# Designing a nanobody against an HxlR-like helix-turn-helix family protein

The target is an HxlR-like helix-turn-helix family protein from Pseudomonadota.

Target sequence: MSITKQFPGSPIERALGVISGRGKMLLIYVLLEGPKRIAEFEQQIPGLSQKVLIQQLRQLEEHGLINRQRCDDAPRRVEYVLTPLGLSLKPMIASLYEWGQQHAHELGEGEMLLPFGMIVYRPGTAIH

Starting nanobody, numbered sequentially along the chain: QGQLVESGGGLVQPGGSLRLSCADAGSDFHFALLGWYRQAPGKERELVARITILRVTDYADFVKGRFTISRDNAKSTLYLQMNSLKPEDTAMYYCAKREVGYSGRVETYWGQGTRVTVSA

The two are predicted to dock like this:
Amino acid sequence: MSITKQFPGSPIERALGVISGRGKMLLIYVLLEGPKRIAEFEQQIPGLSQKVLIQQLRQLEEHGLINRQRCDDAPRRVEYVLTPLGLSLKPMIASLYEWGQQHAHELGEGEMLLPFGMIVYRPGTAIH
Amino acid sequence: QGQLVESGGGLVQPGGSLRLSCADAGSDFHFALLGWYRQAPGKERELVARITILRVTDYADFVKGRFTISRDNAKSTLYLQMNSLKPEDTAMYYCAKREVGYSGRVETYWGQGTRVTVSA
Repeated sequence: MSITKQFPGSPIERALGVISGRGKMLLIYVLLEGPKRIAEFEQQIPGLSQKVLIQQLRQLEEHGLINRQRCDDAPRRVEYVLTPLGLSLKPMIASLYEWGQQHAHELGEGEMLLPFGMIVYRPGTAIH
Repeated sequence: QGQLVESGGGLVQPGGSLRLSCADAGSDFHFALLGWYRQAPGKERELVARITILRVTDYADFVKGRFTISRDNAKSTLYLQMNSLKPEDTAMYYCAKREVGYSGRVETYWGQGTRVTVSA
């Protein structure tokens, strides 16, 4: 996904232009646990290729949602953290979580997981 | 804020089982990295198991195969199923919750612990 050179027609489209894409919201969600290094993202989301992960993190950084910083215990290593703007997405993630949980049976039962960001549904399966 | 209450400890014979629970009366349980730690008398507190918000689990080497960590985000409860218990598992067991608070700081909350005694 890329942002066009023009703004969309509504604030909803503007927000989606920043957060849409393969697993961007999932990466933000994982960062709510605290700072993460690349290896820690890979550990949590084992189906995510490093190439895709780095690309998504760069896009989040470009939009000002995350920053890189040096690790306290390993200054040569970098970790990613939420910026105040990135952290401001927490209520939206909470709403998405609650909606997904509340309507799991209506959306189907059971699921087949794809690498981060997408859940493969069989007809009648629920989201986990 | 992060009030965590452990339960389920007790006295058990070697080879027995216990199920520990940790209820979170606070908020934001489903945004948190959760873990069980233990501390035997005279020893440092050590990680037993942890489970991420995406339910990826990680266990200390000494646990291998005997314990299972799980979380029920709807009930704000963390569990540790402990099977094939050994005298070496005797310790105070603590749950921990780590999250980024709305201030932007990483915060870690601990429960007061539940005692597990495995009598030889």

All structures and binding effects described here are computed predictions, not measurements.

## 1. His30 to Ile

What happens when the binder's His30, in CDR1, becomes Ile?

Result: The modelled interface improves, and this design becomes the baseline. Both residues make a backbone hydrogen bond to target Tyr29 and rest against target Tyr97. Elsewhere, binder Val106 loses its contact with target Pro35. The contacts alone do not explain the gain, but a nonpolar side chain may suit the Tyr97 ring better than polar histidine does.

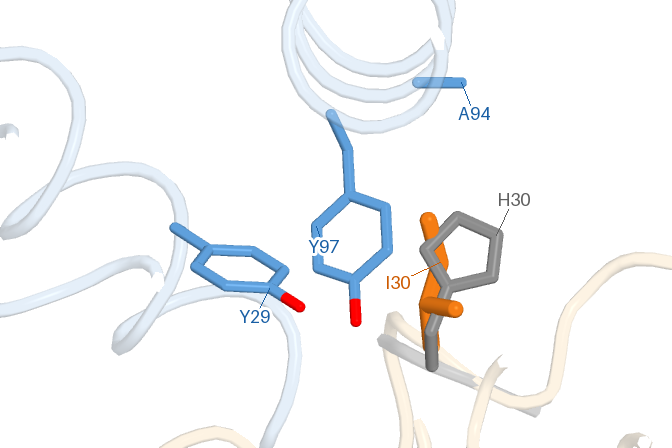
His30 to Ile, with the old side chain in gray, the new one in orange, and target Tyr29, Ala94 and Tyr97 in blue. In every panel, a dashed line is a polar contact in that particular model; the text follows the consensus of the predictions, so the two can differ.

## 2. Thr52 to Ser

Changing Thr52 to Ser removes a methyl group from the binder's CDR2. Does it matter?

Result: The design ranks about the same, so the baseline keeps Thr52. Serine preserves the hydrogen bond to target Gln44 but gives up threonine's packing against that residue, which suggests that the methyl group contributes little.

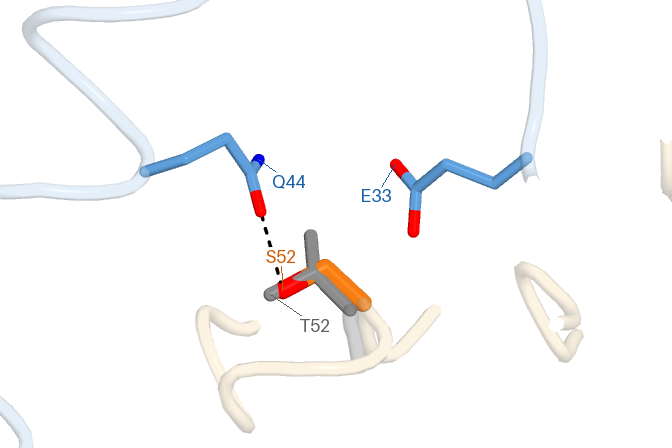
Thr52 to Ser, shown with target Glu33 and Gln44.

## 3. Ile30 to Lys

How does the binder fare with a positive charge in CDR1, from changing Ile30 to Lys?

Result: It ranks lower, and Ile30 stays. Lysine keeps the contacts with target Tyr29 and Tyr97, reaches target Ala94 and forms a salt bridge with target Glu98. However, binder Phe31 loses contact with target Ile93, while target Lys90 loses its salt bridge with binder Glu99 and its hydrogen bond to the backbone of binder Val100. These losses may outweigh the new charge pair.

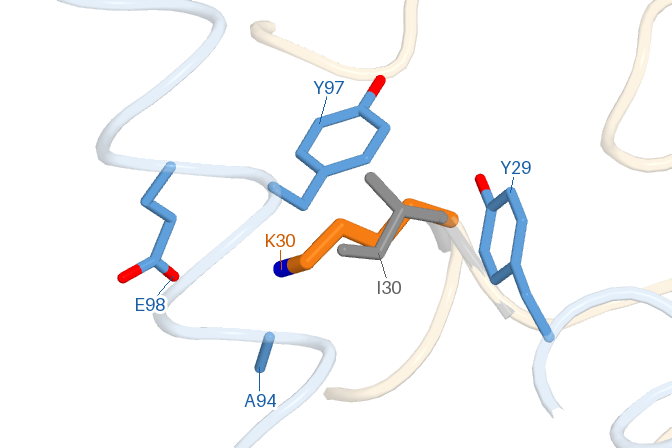
Ile30 to Lys, shown with target Tyr29, Ala94, Tyr97 and Glu98.

## 4. Ile53 to Tyr

What does an aromatic ring do in the binder's CDR2, when Ile53 changes to Tyr?

Result: The modelled interface deteriorates sharply, and the change is dropped. Isoleucine nestles against target Tyr29, Val30 and Glu33, with a backbone hydrogen bond to Glu33. With tyrosine, the binder cannot be placed reliably on the target, so there are no new contacts to compare. The ring may be too bulky for this spot on the helix.

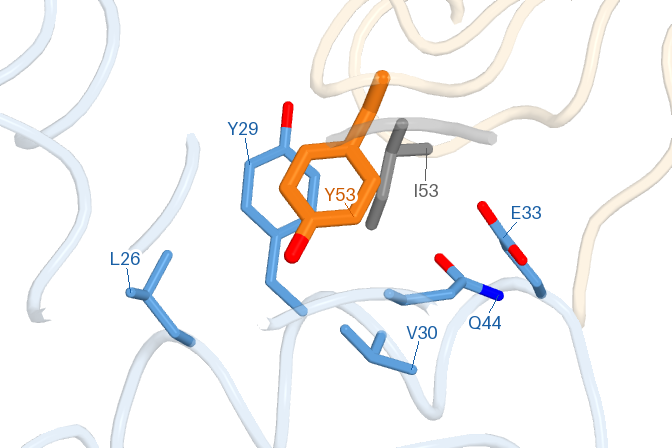
Ile53 to Tyr, shown with target Leu26, Tyr29, Val30, Glu33 and Gln44.

## 5. Glu99 to Phe

Changing Glu99 to Phe replaces an acid in the binder's CDR3 with a nonpolar ring. What follows?

Result: This design ranks higher, and Phe99 joins Ile30 in the baseline. Glutamate forms a salt bridge with target Lys90, whereas phenylalanine only grazes target Leu32, Glu33 and Lys90, so the contacts offer no clear reason. Perhaps removing a negative charge near target Glu33 helps, or the salt bridge is worth little in competition with water.

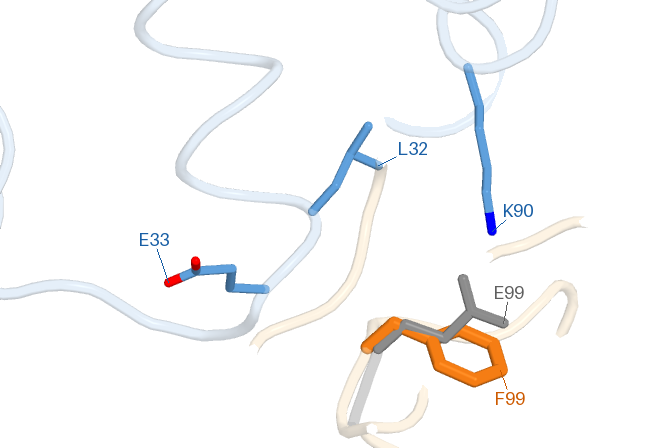
Glu99 to Phe, shown with target Leu32, Glu33 and Lys90.

## 6. Val100 to Leu

What comes of lengthening the next CDR3 side chain, from Val100 to Leu?

Result: The ranking hardly moves, and the binder keeps Val100. Both residues pair backbones with target Leu32 through a hydrogen bond, lie against target Leu32 and Leu87, and make a backbone hydrogen bond to target Lys90. Leucine also reaches target Leu82, without evident benefit.

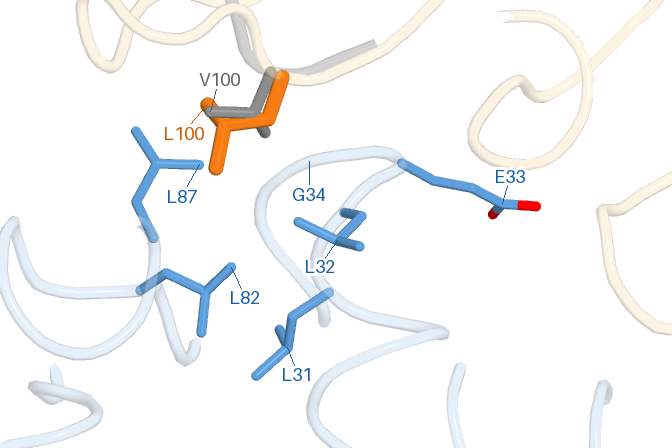
Val100 to Leu, shown with target residues including Leu32, Leu82 and Leu87.

## 7. Ile53 to Arg

Arginine is long, flexible and charged. How does the binder respond to changing Ile53 to Arg in CDR2?

Result: The design ranks far lower, leaving the baseline as it is. Isoleucine's fit against target Tyr29, Val30 and Glu33 gives way to a complex too uncertain to interpret. Arginine could in principle pair with Glu33, but its outcome, like tyrosine's, suggests that this partly nonpolar site has little room for a large side chain.

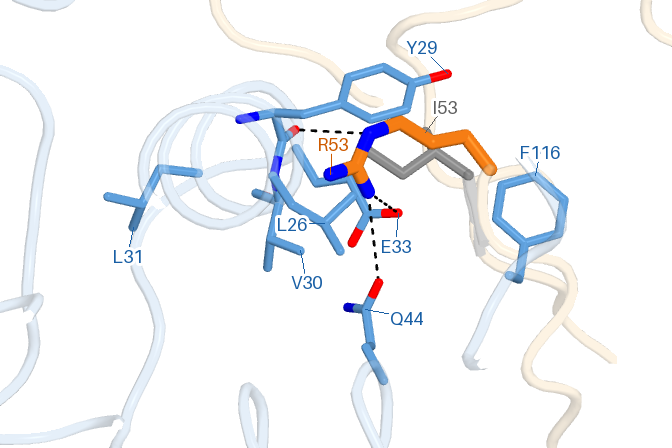
Ile53 to Arg, shown with target residues including Tyr29, Val30, Glu33 and Gln44.

## 8. Asp28 to Glu

Changing Asp28 to Glu keeps a negative charge in the binder's CDR1 and extends its reach. What is the effect?

Result: The modelled interface holds steady, and Asp28 remains. Aspartate has no consistent target contact in this baseline, while glutamate forms a salt bridge with target Lys90. As at binder position 99, pairing a charge with this lysine appears to be worth little.

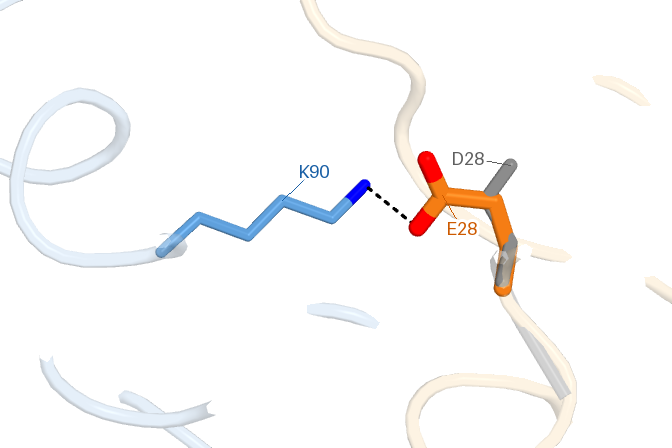
Asp28 to Glu, shown with target Lys90.

## 9. Ile53 to Val

What if the binder's Ile53, in CDR2, changes to Val, which is one carbon smaller?

Result: The modelled interface improves, so Val53 is carried forward with Ile30 and Phe99. Valine keeps isoleucine's packing against target Tyr29, Val30 and Glu33, along with the backbone hydrogen bond to Glu33. Unchanged contacts cannot account for the gain. Taken with the tyrosine and arginine designs, though, it suggests a tight site where a smaller branched residue sits more comfortably.

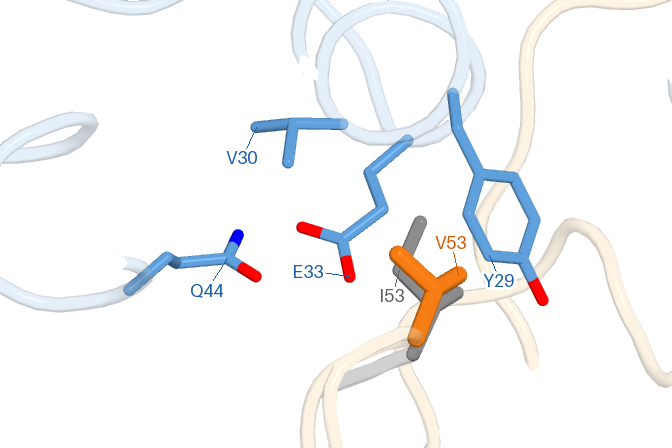
Ile53 to Val, shown with target Tyr29, Val30, Glu33 and Gln44.

## 10. Val100 to Met

How does a flexible, unbranched side chain perform in the binder's CDR3, when Val100 changes to Met?

Result: It comes out about level with the baseline, which retains valine. Methionine still leans on target Leu32 but trades contact with target Leu87 for Gly34. The backbone hydrogen bonds to target Leu32 and Lys90 persist with valine, leucine and methionine alike, which may be why they rank similarly.

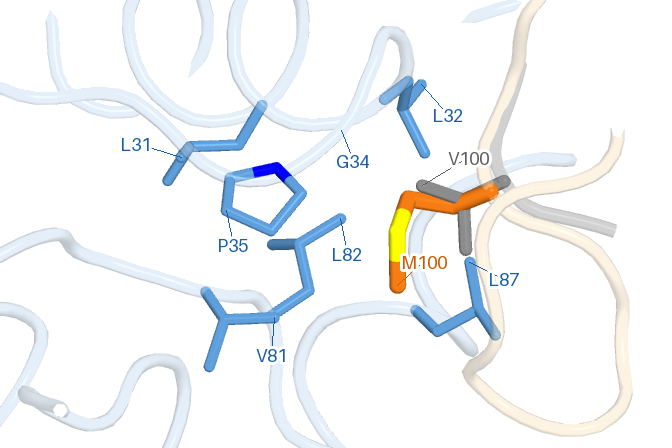
Val100 to Met, shown with target residues including Leu32, Gly34 and Leu87.

## 11. Tyr102 to Phe

Changing Tyr102 to Phe takes a hydroxyl group off the binder's CDR3. Does the ranking respond?

Result: There is no appreciable shift, and Tyr102 stays. Either ring only brushes target Leu87, so the hydroxyl seems to have little role at the interface.

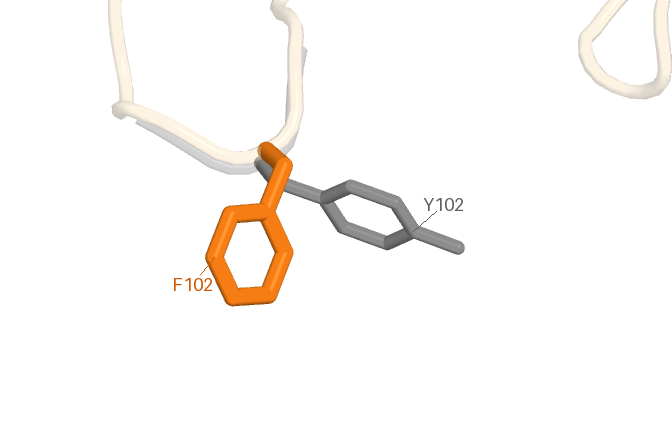
Tyr102 to Phe, with no target residue near enough to be drawn.

## 12. Gly101 to Arg

What happens when the binder's Gly101, in CDR3, changes to the much larger Arg?

Result: The design ranks much like the baseline, and glycine is kept. Both residues make only glancing contact with target Leu87, although with arginine the backbone of binder Val100 loses its hydrogen bond to target Lys90. The long side chain probably lies mostly in solvent, and that bond appears dispensable here.

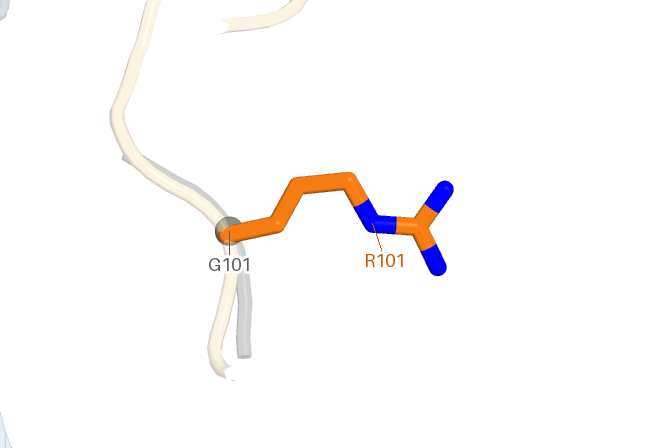
Gly101 to Arg, with no target residue close enough to appear.

## 13. Gly101 to Ala

And what if the same binder position gains just a methyl group, from Gly101 to Ala?

Result: The modelled interface is about as good as before, so the baseline stands. Alanine skims target Lys90 as well as Leu87, and binder Tyr102 now settles against target Lys90 and Pro91. These added contacts bring no clear predicted advantage.

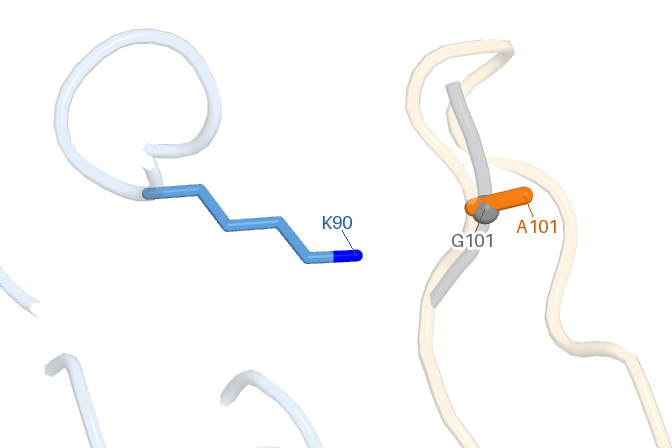
Gly101 to Ala, shown with target Lys90.

## 14. Ile30 to His

With Val53 and Phe99 now in the binder, what is the effect of changing Ile30 to His, the starting CDR1 residue?

Result: The modelled interface deteriorates, and Ile30 is retained. Histidine keeps the backbone hydrogen bond to target Tyr29 and the contact with target Tyr97, but the binder's framework residue Asn73 no longer presses against Tyr97. Isoleucine may help the binder fit around that ring. It outranks histidine in both backgrounds tested.

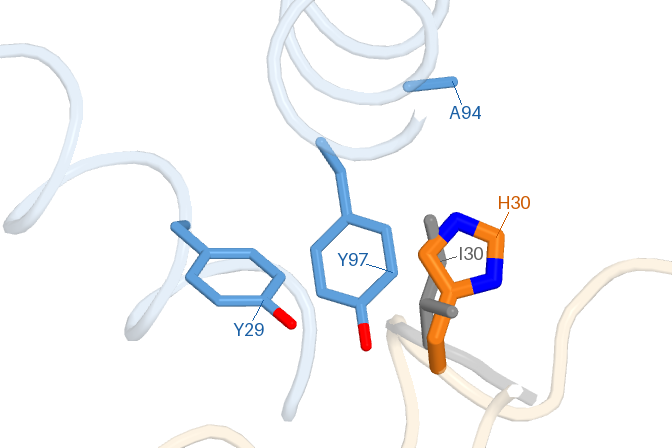
Ile30 to His, shown with target Tyr29, Ala94 and Tyr97.

## 15. Arg98 to Asn

Changing Arg98 to Asn puts a short, neutral residue in place of a positive one in the binder's CDR3. How does it compare?

Result: The ranking is essentially unchanged, and Arg98 remains. Arginine sits near the like charge of target Lys36, whereas asparagine makes only faint contact with target Glu33. Removing the apparent repulsion gains nothing clear, perhaps because water already screens it.

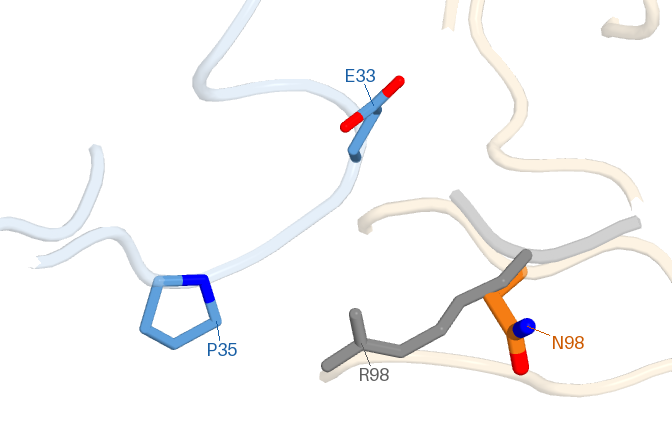
Arg98 to Asn, shown with target Glu33 and Pro35.

## The final design and what the target favors

The best design is design 9, which combines His30 to Ile, Ile53 to Val and Glu99 to Phe. It ranks far higher than the start, and its interface is predicted with confidence.

Final sequence: QGQLVESGGGLVQPGGSLRLSCADAGSDFIFALLGWYRQAPGKERELVARITVLRVTDYADFVKGRFTISRDNAKSTLYLQMNSLKPEDTAMYYCAKRFVGYSGRVETYWGQGTRVTVSA

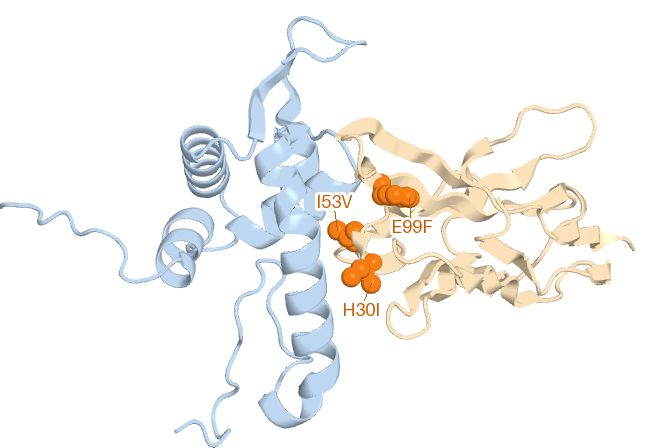
The whole final complex, with the target in pale blue, the binder in pale orange and the side chains that differ from the start as orange spheres.

The predictions favor a binder that lays nonpolar side chains across the target's helical stretches from Tyr29 to Glu33 and from Leu87 to Tyr97. In CDR1, position 30 does better with isoleucine than with histidine or lysine beside target Tyr97. In CDR2, position 53 is the most sensitive one tested and favors small, branched valine. In CDR3, position 100 pairs its backbone with target Leu32 and accepts valine, leucine or methionine, while position 99 favors phenylalanine over glutamate for reasons that remain uncertain.

Binder Phe31 spans both stretches, touching target Tyr29, Leu32, Lys90, Ile93 and Ala94. Binder Leu33, Leu54 and Val56 add packing, and binder Asn73 hydrogen bonds to target Tyr97. None of these is varied, so their importance is inferred from contacts alone. Binder position 52 hydrogen bonds to target Gln44 with either threonine or serine, and positions 28, 98, 101 and 102 tolerate the changes tried.

Above all, the predictions argue against a large side chain at binder position 53. They also give no reason to choose a change for its salt bridge alone: although binder Asp28 pairs with target Lys90 in the final model, the changes that introduce such a pair rank level or lower.